# Designing a minibinder against a Magnetococcales phosphoribosyltransferase domain

The target is a phosphoribosyltransferase domain-containing protein from a Magnetococcales bacterium.

Target sequence: MMVRNKQSEPLAEMRPLIDQEHLQSCITEIARMILIDFANGHHSGHSPVIVVAMKSGFMFAADLLKALNQPWPVVFAWPRQDGIPMVIEGETLIRGRDVIVVDALMDSGGSQKRLHAWLMQHHAASVRFAILLHKTVDPSVLVPVFYLGFEVPDVRLVGYGLDEEQEYRGMAAVHTWWQQA

Starting minibinder: MSTEYLKRQVKYLERINNKEEISKEDVKLFVEVYERLVKVYDPDDPEVRKYLEIIKELIEKAVESQLKQ

Modelled complex:
């Protein structure tokens, strides 16, 4: 039960945007495309390495990895305040490898550009992005998005790994979220 | 396999084509997306063929724009 004793405090409202069925269908299609692209290998001669953009990407990545069902290496990337990503146990693993970055949300592409630069600096053979949700706020694309899920409105999004103050990550669907004034 | 994913790809590529500056990387993305989609979707399906043709036209437009820059 919510107590409404603050007159000026806005209430949050959520509305479903993409339900679990559509998310899973899209992820199955992305997995199939990734498998087709790597059926004959790429210039590295090895399997690709999956880099999961944390924290928001963990739900998308879990479902994508299950759909891929491959023994490919998986490592995790964490943002830092200095703008340099921390790729845990990834510095030597990605050298000479094809990399697939799995990321839940792209708006301006700034964080993706920084991760791309880090991967190239550490000698990835190639870098591809799998982006579940792309906001329609800016049509500029600074990095190639090879595997795109959904175009979404430029509003706050929660659920399926996406949060507001660490809440909502565990919800099965993607929702729009906003505070009414 | 429904064509909903294909429709979303077309919309995305159309937005990229509306950028003020089209890069060589943008053109490469369009071509690679097209080549993958022809492997995934049945080109004899009329609706699939419709969207693949739109993507081909977007590639031609993007190449023209990139060369003019």
């Amino acid at each position: 039960m919510m107590v409404r004793n603050k007159q000026s405090e806005p209430l949050a409202e959520m509305r479903p945007l993409i339900d679990q069925e559509h998310l899973q269908s899209c992820i199955t299609e992305i997995a199939r495309m990734i498998l087709i692209d790597f059926a004959n290998g790429h210039h590295s001669g090895h399997s690709p390495v999956i880099v999961v953009a944390m924290k928001s990407g963990f739900m998308f990545a879990a479902d994508l990895l299950k759909a891929l069902n491959q023994p490919w290496p998986v490592v995790f990337a964490w943002p830092r305040q200095d703008g340099i990503p921390m790729v845990i146990e990834g510095e030597t693993l990605i050298r000479g490898r094809d990399v697939i970055v799995v990321d839940a949300l792209m708006d301006s592409g700034g964080s993706q550009k920084r991760l791309h630069a880090w991967l190239m600096q550490h000698h990835a053979a190639s870098v591809r992005f799998a982006i579940l949700l792309h906001k329609t706020v800016d049509p500029s694309v600074l990095v190639p998005v090879f595997y795109l899920g959904f175009e979404v409105p430029d509003v706050r999004l929660v659920g399926y790994g996406l949060d507001e103050e660490q809440e909502y990550r565990g919800m099965a669907a993607v929702h729009t979220w906003w505070q009414q004034a | 396999m429904s064509t909903e994913y294909l429709k979303r790809q077309v919309k995305y590529l159309e937005r990229i084509n509306n950028k003020e500056e089209i890069s060589k990387e943008d053109v490469k993305l369009f071509v690679e997306v097209y080549e993958r989609l022809v492997k995934v979707y049945d080109p004899d399906d009329p609706e699939v063929r419709k969207y693949l043709e739109i993507i081909k036209e977007l590639i031609e437009k993007a190449v023209e724009s990139q060369l003019k820059q």

Nothing here was measured in the lab: all structures and effects on binding are computational predictions.

## The first helix and the loop beyond it

What happens when the binder takes Y5F and Y12K in its first helix, plus K19E in the following loop? Together they are predicted to weaken binding. In the parent sequence, Tyr5 rests against the target's Glu29, Ile30 and Met33 and hydrogen bonds to the backbone of Leu148. Binder Tyr12 lies against the target's Val145, Leu148 and Glu151, while binder Lys19 only grazes the target.

The variant cannot be placed reliably. Losing a hydroxyl at position 5 or trading a ring for a charge at 12 could be costly, but this round cannot separate the changes.

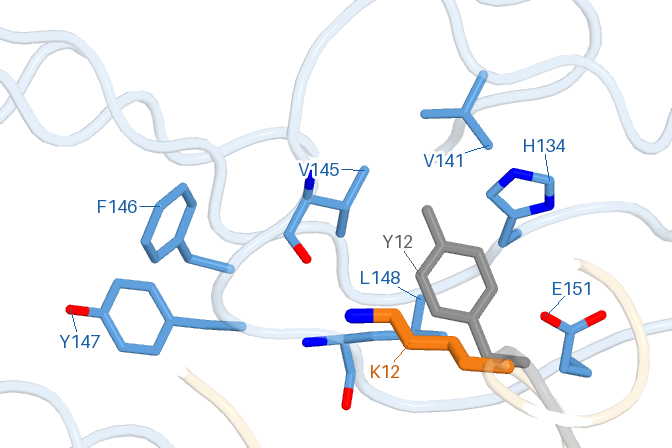
Y12K, laid onto the earlier design's pose near target Val145, Leu148 and Glu151, with the old side chain gray, the new one orange and target residues blue. Throughout, dashed lines are the polar contacts of just the one model drawn; some don't hold up in repeat predictions, and the text doesn't count them.

How about K19L, on its own, in that loop? Predicted affinity falls. Binder Lys19 brushes the target's Pro139 and Ser140, and with leucine the model finds no dependable docking. So light a contact explains little, though an exposed loop may simply suit a charged side chain better than a greasy one.

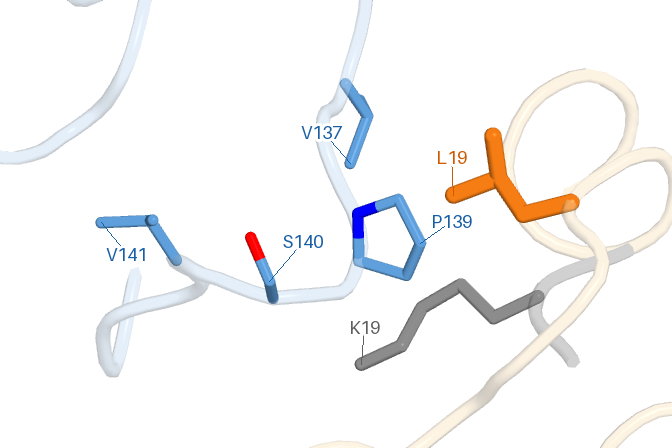
K19L beside target Pro139 and Ser140.

What does Y5W do near the start of the first helix? It is predicted to strengthen binding, and it enters the parent sequence. Like the tyrosine, binder Trp5 touches the target's Glu29 and Met33 and hydrogen bonds to the Leu148 backbone, although it gives up Ile30. Binder Met1 picks up the target's Met33, while binder Lys39 loses the target's Ile36. The indole may help by offering a broader surface while still supplying a hydrogen bond donor.

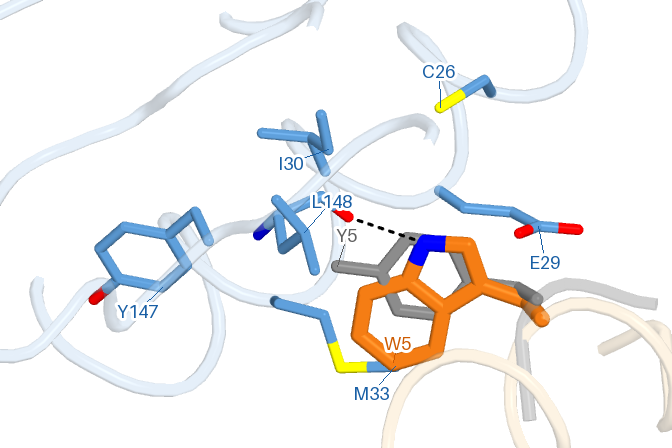
Y5W among target Glu29, Ile30, Met33 and Leu148.

## Around the target's Leu142 to Phe146

Does L29F, in the binder's second helix, make a difference? The change is predicted to be harmless but no real help, so leucine stays. Binder Leu29 sits against the target's Pro144 and Phe146, and phenylalanine adds Val145. Meanwhile, binder Glu32 loses a salt bridge to the target's Arg128, so gains and losses may cancel.

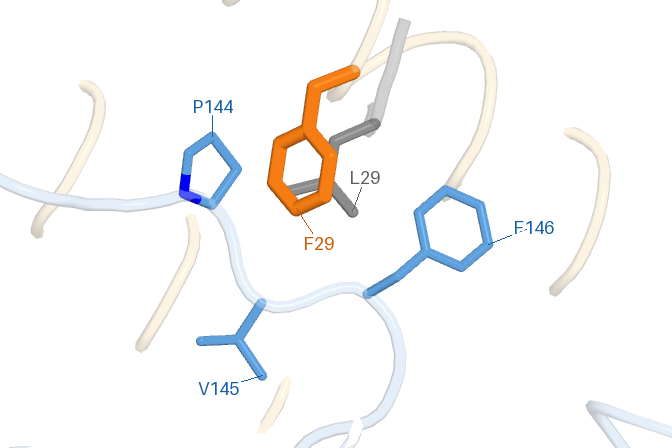
L29F against target Pro144, Val145 and Phe146.

What about I16T, late in the first helix? The predicted effect is strongly negative. Binder Ile16 has no lasting contact with the target, and the threonine variant has no trustworthy bound structure, so contacts offer no explanation. A smaller, more polar residue might disturb the binder's own packing.

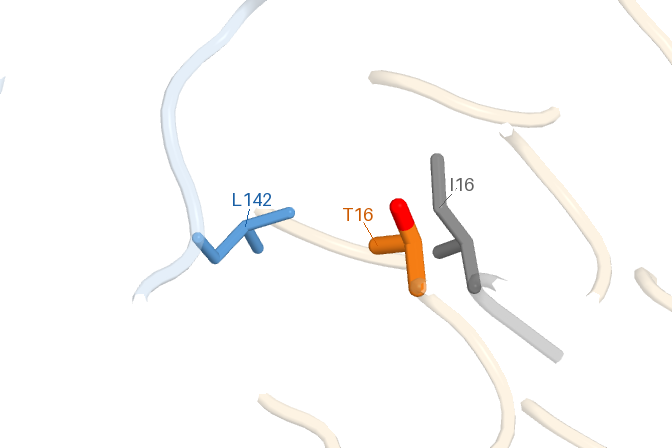
I16T near target Leu142.

And if I16T comes with L29M in the second helix and P43T in the loop after it? Predicted affinity rises sharply, and all three changes join the parent sequence. Binder Met29 covers the target's Pro144 and Phe146, as leucine did, and also Val145. Binder Thr16 just skims the target's Leu142, and position 43 makes no sustained contact as either proline or threonine.

The first helix changes partners too. Binder Arg8 meets the target's Glu151, binder Lys11 forms a salt bridge to it, and binder Gln9 hydrogen bonds to the target's Val145 backbone. Binder Tyr12 and Val40 lose the target's Leu148 and Met33, respectively. Methionine's flexible chain may fit this nonpolar patch well, but no single change can claim the gain. Evidently, a change that fares badly alone can belong to a favorable combination.

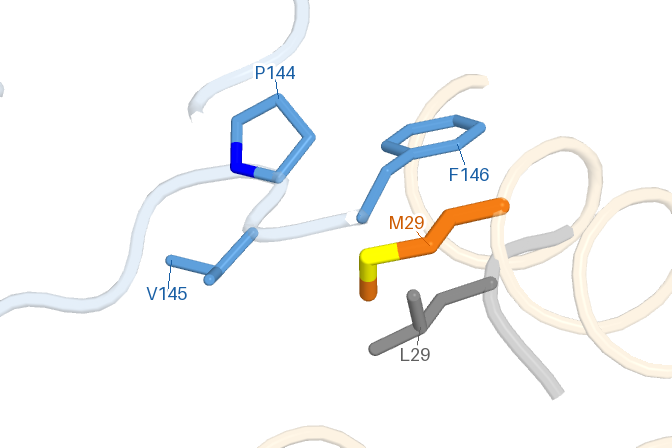
L29M against target Pro144, Val145 and Phe146.

## The first helix and the target's Leu148 to Glu151

What comes of making W5V, R8F and Q9W together in the first helix? The trio is predicted to diminish binding greatly. In the parent sequence, binder Trp5, Arg8 and Gln9 hydrogen bond to the target backbone at Leu148, Gly149 and Val145, respectively. The variant has no convincing placement. Shrinking one side chain and putting large rings on two others probably spoils both shape and polar pairing, though the blame cannot be divided.

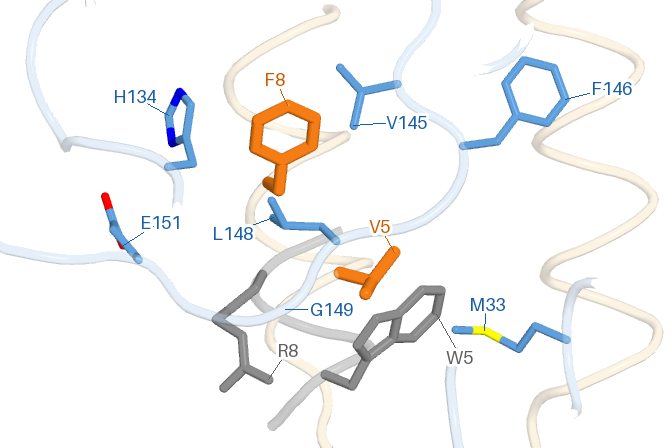
R8F and W5V near target Met33, Leu148, Gly149 and Glu151.

What does R8A do alone in this helix? It is predicted to boost binding and is carried forward. Binder Arg8 hydrogen bonds to the target's Gly149 backbone and leans on Phe150 and Glu151. Alanine gives up that bond and nestles against Leu148 and Glu151.

Its neighbors shift as well. Binder Trp5 leaves the target's Met33 for His22 and Cys26, and binder Glu4 gains a hydrogen bond to that histidine. Removing the long arginine seems to make room for the tryptophan, which may be worth more than the lost bond.

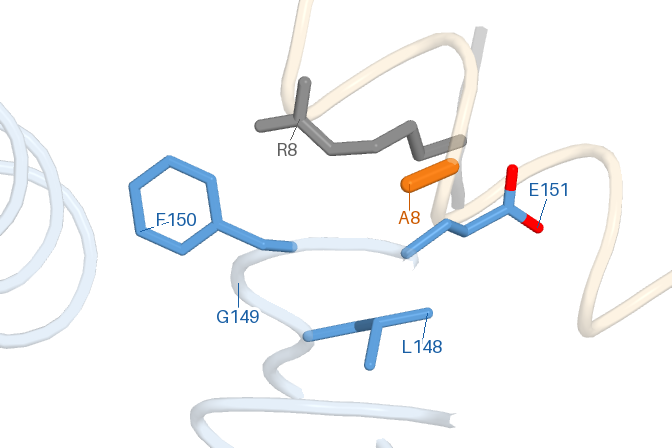
R8A beside target Leu148, Gly149, Phe150 and Glu151.

How does W5Y, a return to the starting residue, fare now? Predicted affinity falls steeply. Binder Trp5 at this stage spans the target's His22, Cys26, Glu29, Gly149 and Phe150, whereas the tyrosine variant yields no credible complex. A single ring is probably too small to bridge the target's helix and this neighboring stretch as the indole does.

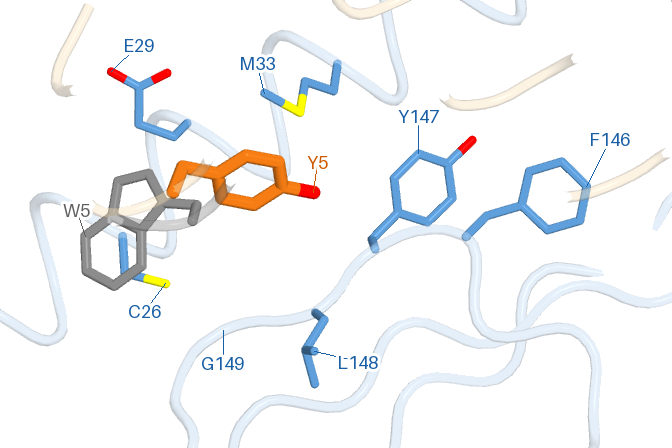
W5Y near target Cys26, Glu29 and Gly149.

What follows from R15E, a charge reversal farther along the helix? It is predicted to be very harmful. Binder Arg15 hydrogen bonds to the target's His134 and forms a salt bridge with Glu151. With glutamate, the binding geometry becomes uncertain. The likely cause is that an acid now faces another acid, replacing attraction with repulsion.

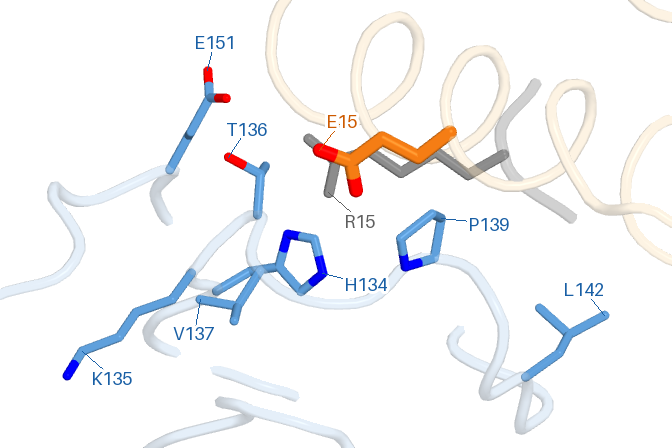
R15E near target His134, Thr136 and Glu151.

## The second helix and the loop beyond it

Does Y41F matter in the loop after the second helix? The change is predicted to weaken binding. Binder Tyr41 touches the target's Met33, but phenylalanine holds no regular contact. Farther off, binder Glu4 and Trp5 lose the target's His22, and Trp5 also loses Phe150. Only a hydroxyl is removed, and it has no evident hydrogen bond to the target, so it may serve to position the loop.

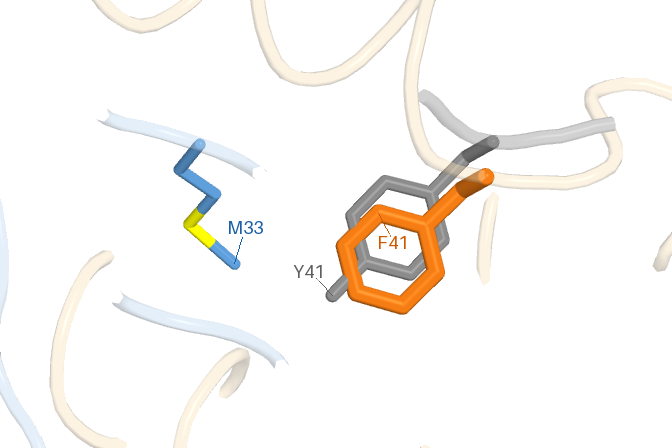
Y41F beside target Met33.

What happens with M29F in the second helix? Here the predicted effect is heavily negative. Both side chains reach the target's Pro144, Val145 and Phe146, so the immediate partners do not explain it. However, binder Glu25 loses its hydrogen bond to the target's His116 and its contact with Pro144, and binder Ala8 loses the target's Glu151. New contacts form with the target's Pro139 and Leu142.

The rigid ring may nudge the binder into a poorer position. Phenylalanine matched leucine in an earlier parent sequence, yet falls well short of methionine in this one.

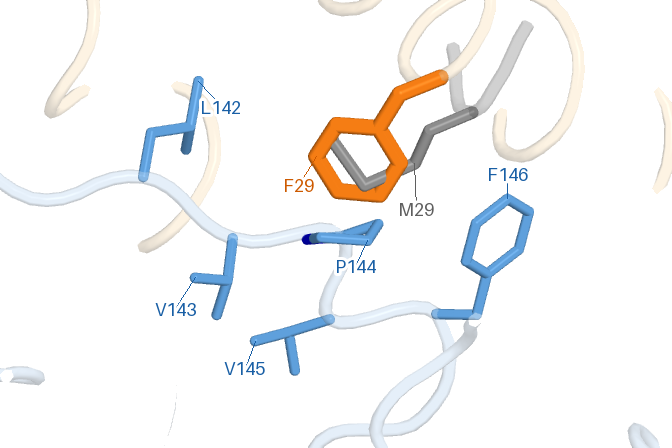
M29F against target Pro144, Val145 and Phe146.

What about E32Y, one turn along? It is predicted to diminish binding severely. Binder Glu32 forms a salt bridge with the target's Arg128 and lies alongside Phe146. The tyrosine variant settles into no clear position. A ring might seem a natural partner for Phe146, but it cannot supply the negative charge that Arg128 appears to favor.

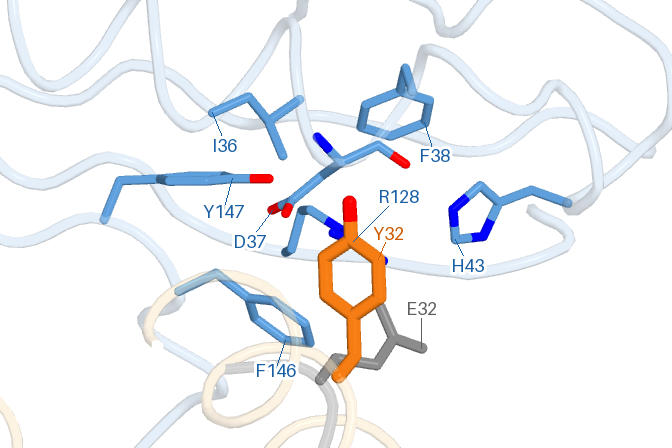
E32Y, laid onto the earlier design's pose, near target Arg128 and Phe146.

## The binder's N-terminus and both helices

Does M1I, at the very tip of the binder, have an effect? Predicted affinity is essentially unchanged, and methionine remains. Binder Met1 rests on the target's Glu29 and Arg32. Isoleucine keeps only Glu29, while binder Glu4 gains contact with the target's Phe150. This end of the chain seems to have some latitude.

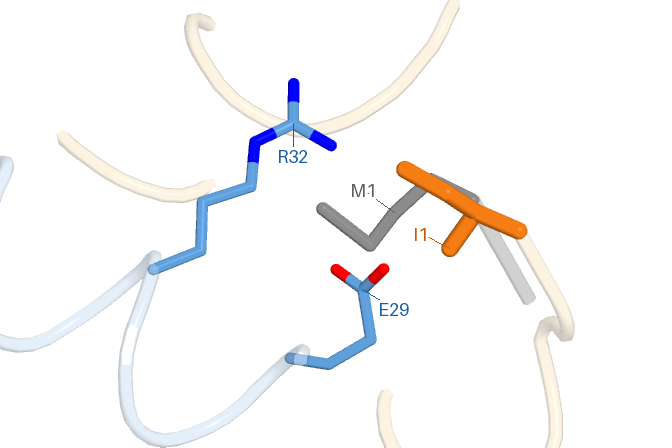
M1I beside target Glu29 and Arg32.

What if W5Y, A8R and N18K are combined in the first helix? They are predicted to weaken binding substantially. Binder Tyr5 contacts the target's Glu29 and Met33, abandoning the tryptophan's hold on His22, Cys26, Gly149 and Phe150. Binder Arg8 regains the target's Gly149 backbone and Phe150 in place of alanine's Leu148 and Glu151. Position 18 stays clear of the target either way.

Binder Glu4 and Gln9 also lose their hydrogen bonds, and binder Lys11 its salt bridge. The result fits the idea that Trp5 and Ala8 work together, although N18K cannot be ruled out as a cause.

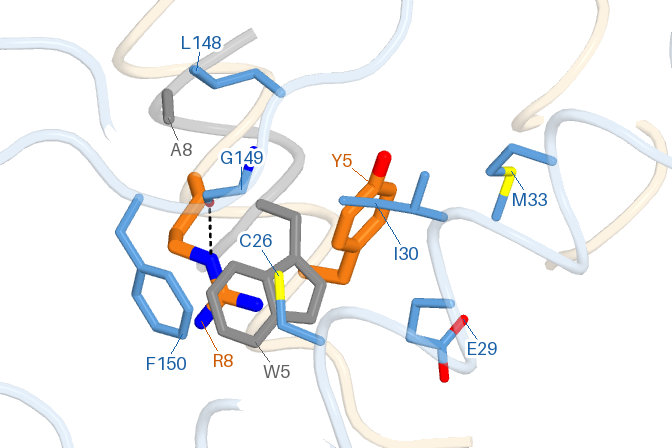
W5Y and A8R near target Glu29, Met33, Gly149 and Phe150.

How does E32K fare in the second helix? Predicted affinity falls a long way. Lysine replaces the binder glutamate that pairs with the target's Arg128 and touches Phe146, and the model cannot dock the variant with any certainty. Like tyrosine, it removes the negative charge, and it probably repels the arginine as well.

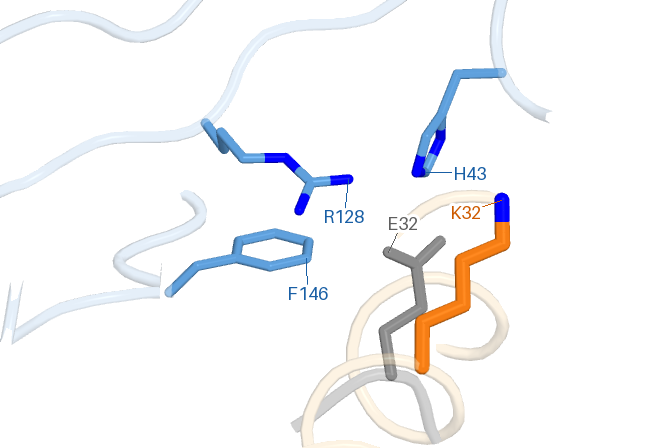
E32K, laid onto the earlier design's pose, near target Arg128 and Phe146.

## The resulting complex

The best design overall carries Y5W, R8A, I16T, L29M and P43T. It is predicted to bind far more strongly than the starting design, with a confidently modelled interface.

Final sequence: MSTEWLKAQVKYLERTNNKEEISKEDVKMFVEVYERLVKVYDTDDPEVRKYLEIIKELIEKAVESQLKQ

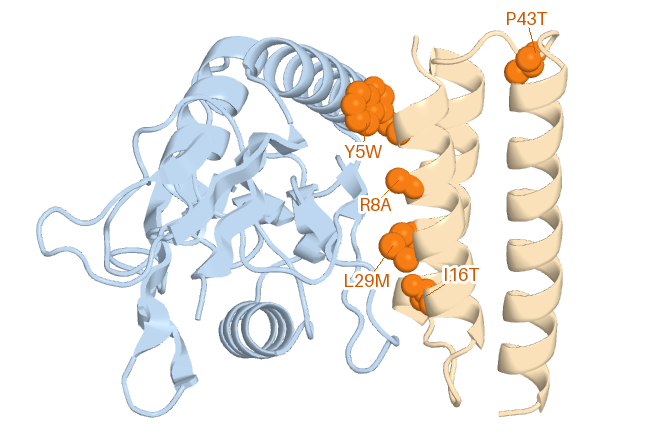
The whole final complex, with the target pale blue, the binder pale orange and the side chains that differ from the start as orange spheres.

## What this target wants

On the binder's first helix, the predictions favor tryptophan at position 5, reaching from the target's His22 and Cys26 to Phe150, with a small alanine at 8. They favor positive charge facing the target's Glu151, supplied by binder Arg15 and accompanied by Lys11. Binder Gln9 and Tyr12 hydrogen bond to the target backbone at Val145 and Val143, though neither was changed alone.

On the second helix, they favor an acid at 32 facing the target's Arg128, and flexible, nonpolar methionine at 29 over the target's Pro144 to Phe146, bearing in mind that it arrived with Thr16 and Thr43. Binder Arg36, never varied, forms a salt bridge with the target's Asp37 and hydrogen bonds to the Phe146 backbone. In the loops, lysine at 19 and tyrosine at 41 are preferred to the alternatives tried.

The predictions argue against reversing the charge at binder positions 15 or 32, putting a ring at 32 or in place of Met29, shrinking Trp5, or restoring a long arginine at 8.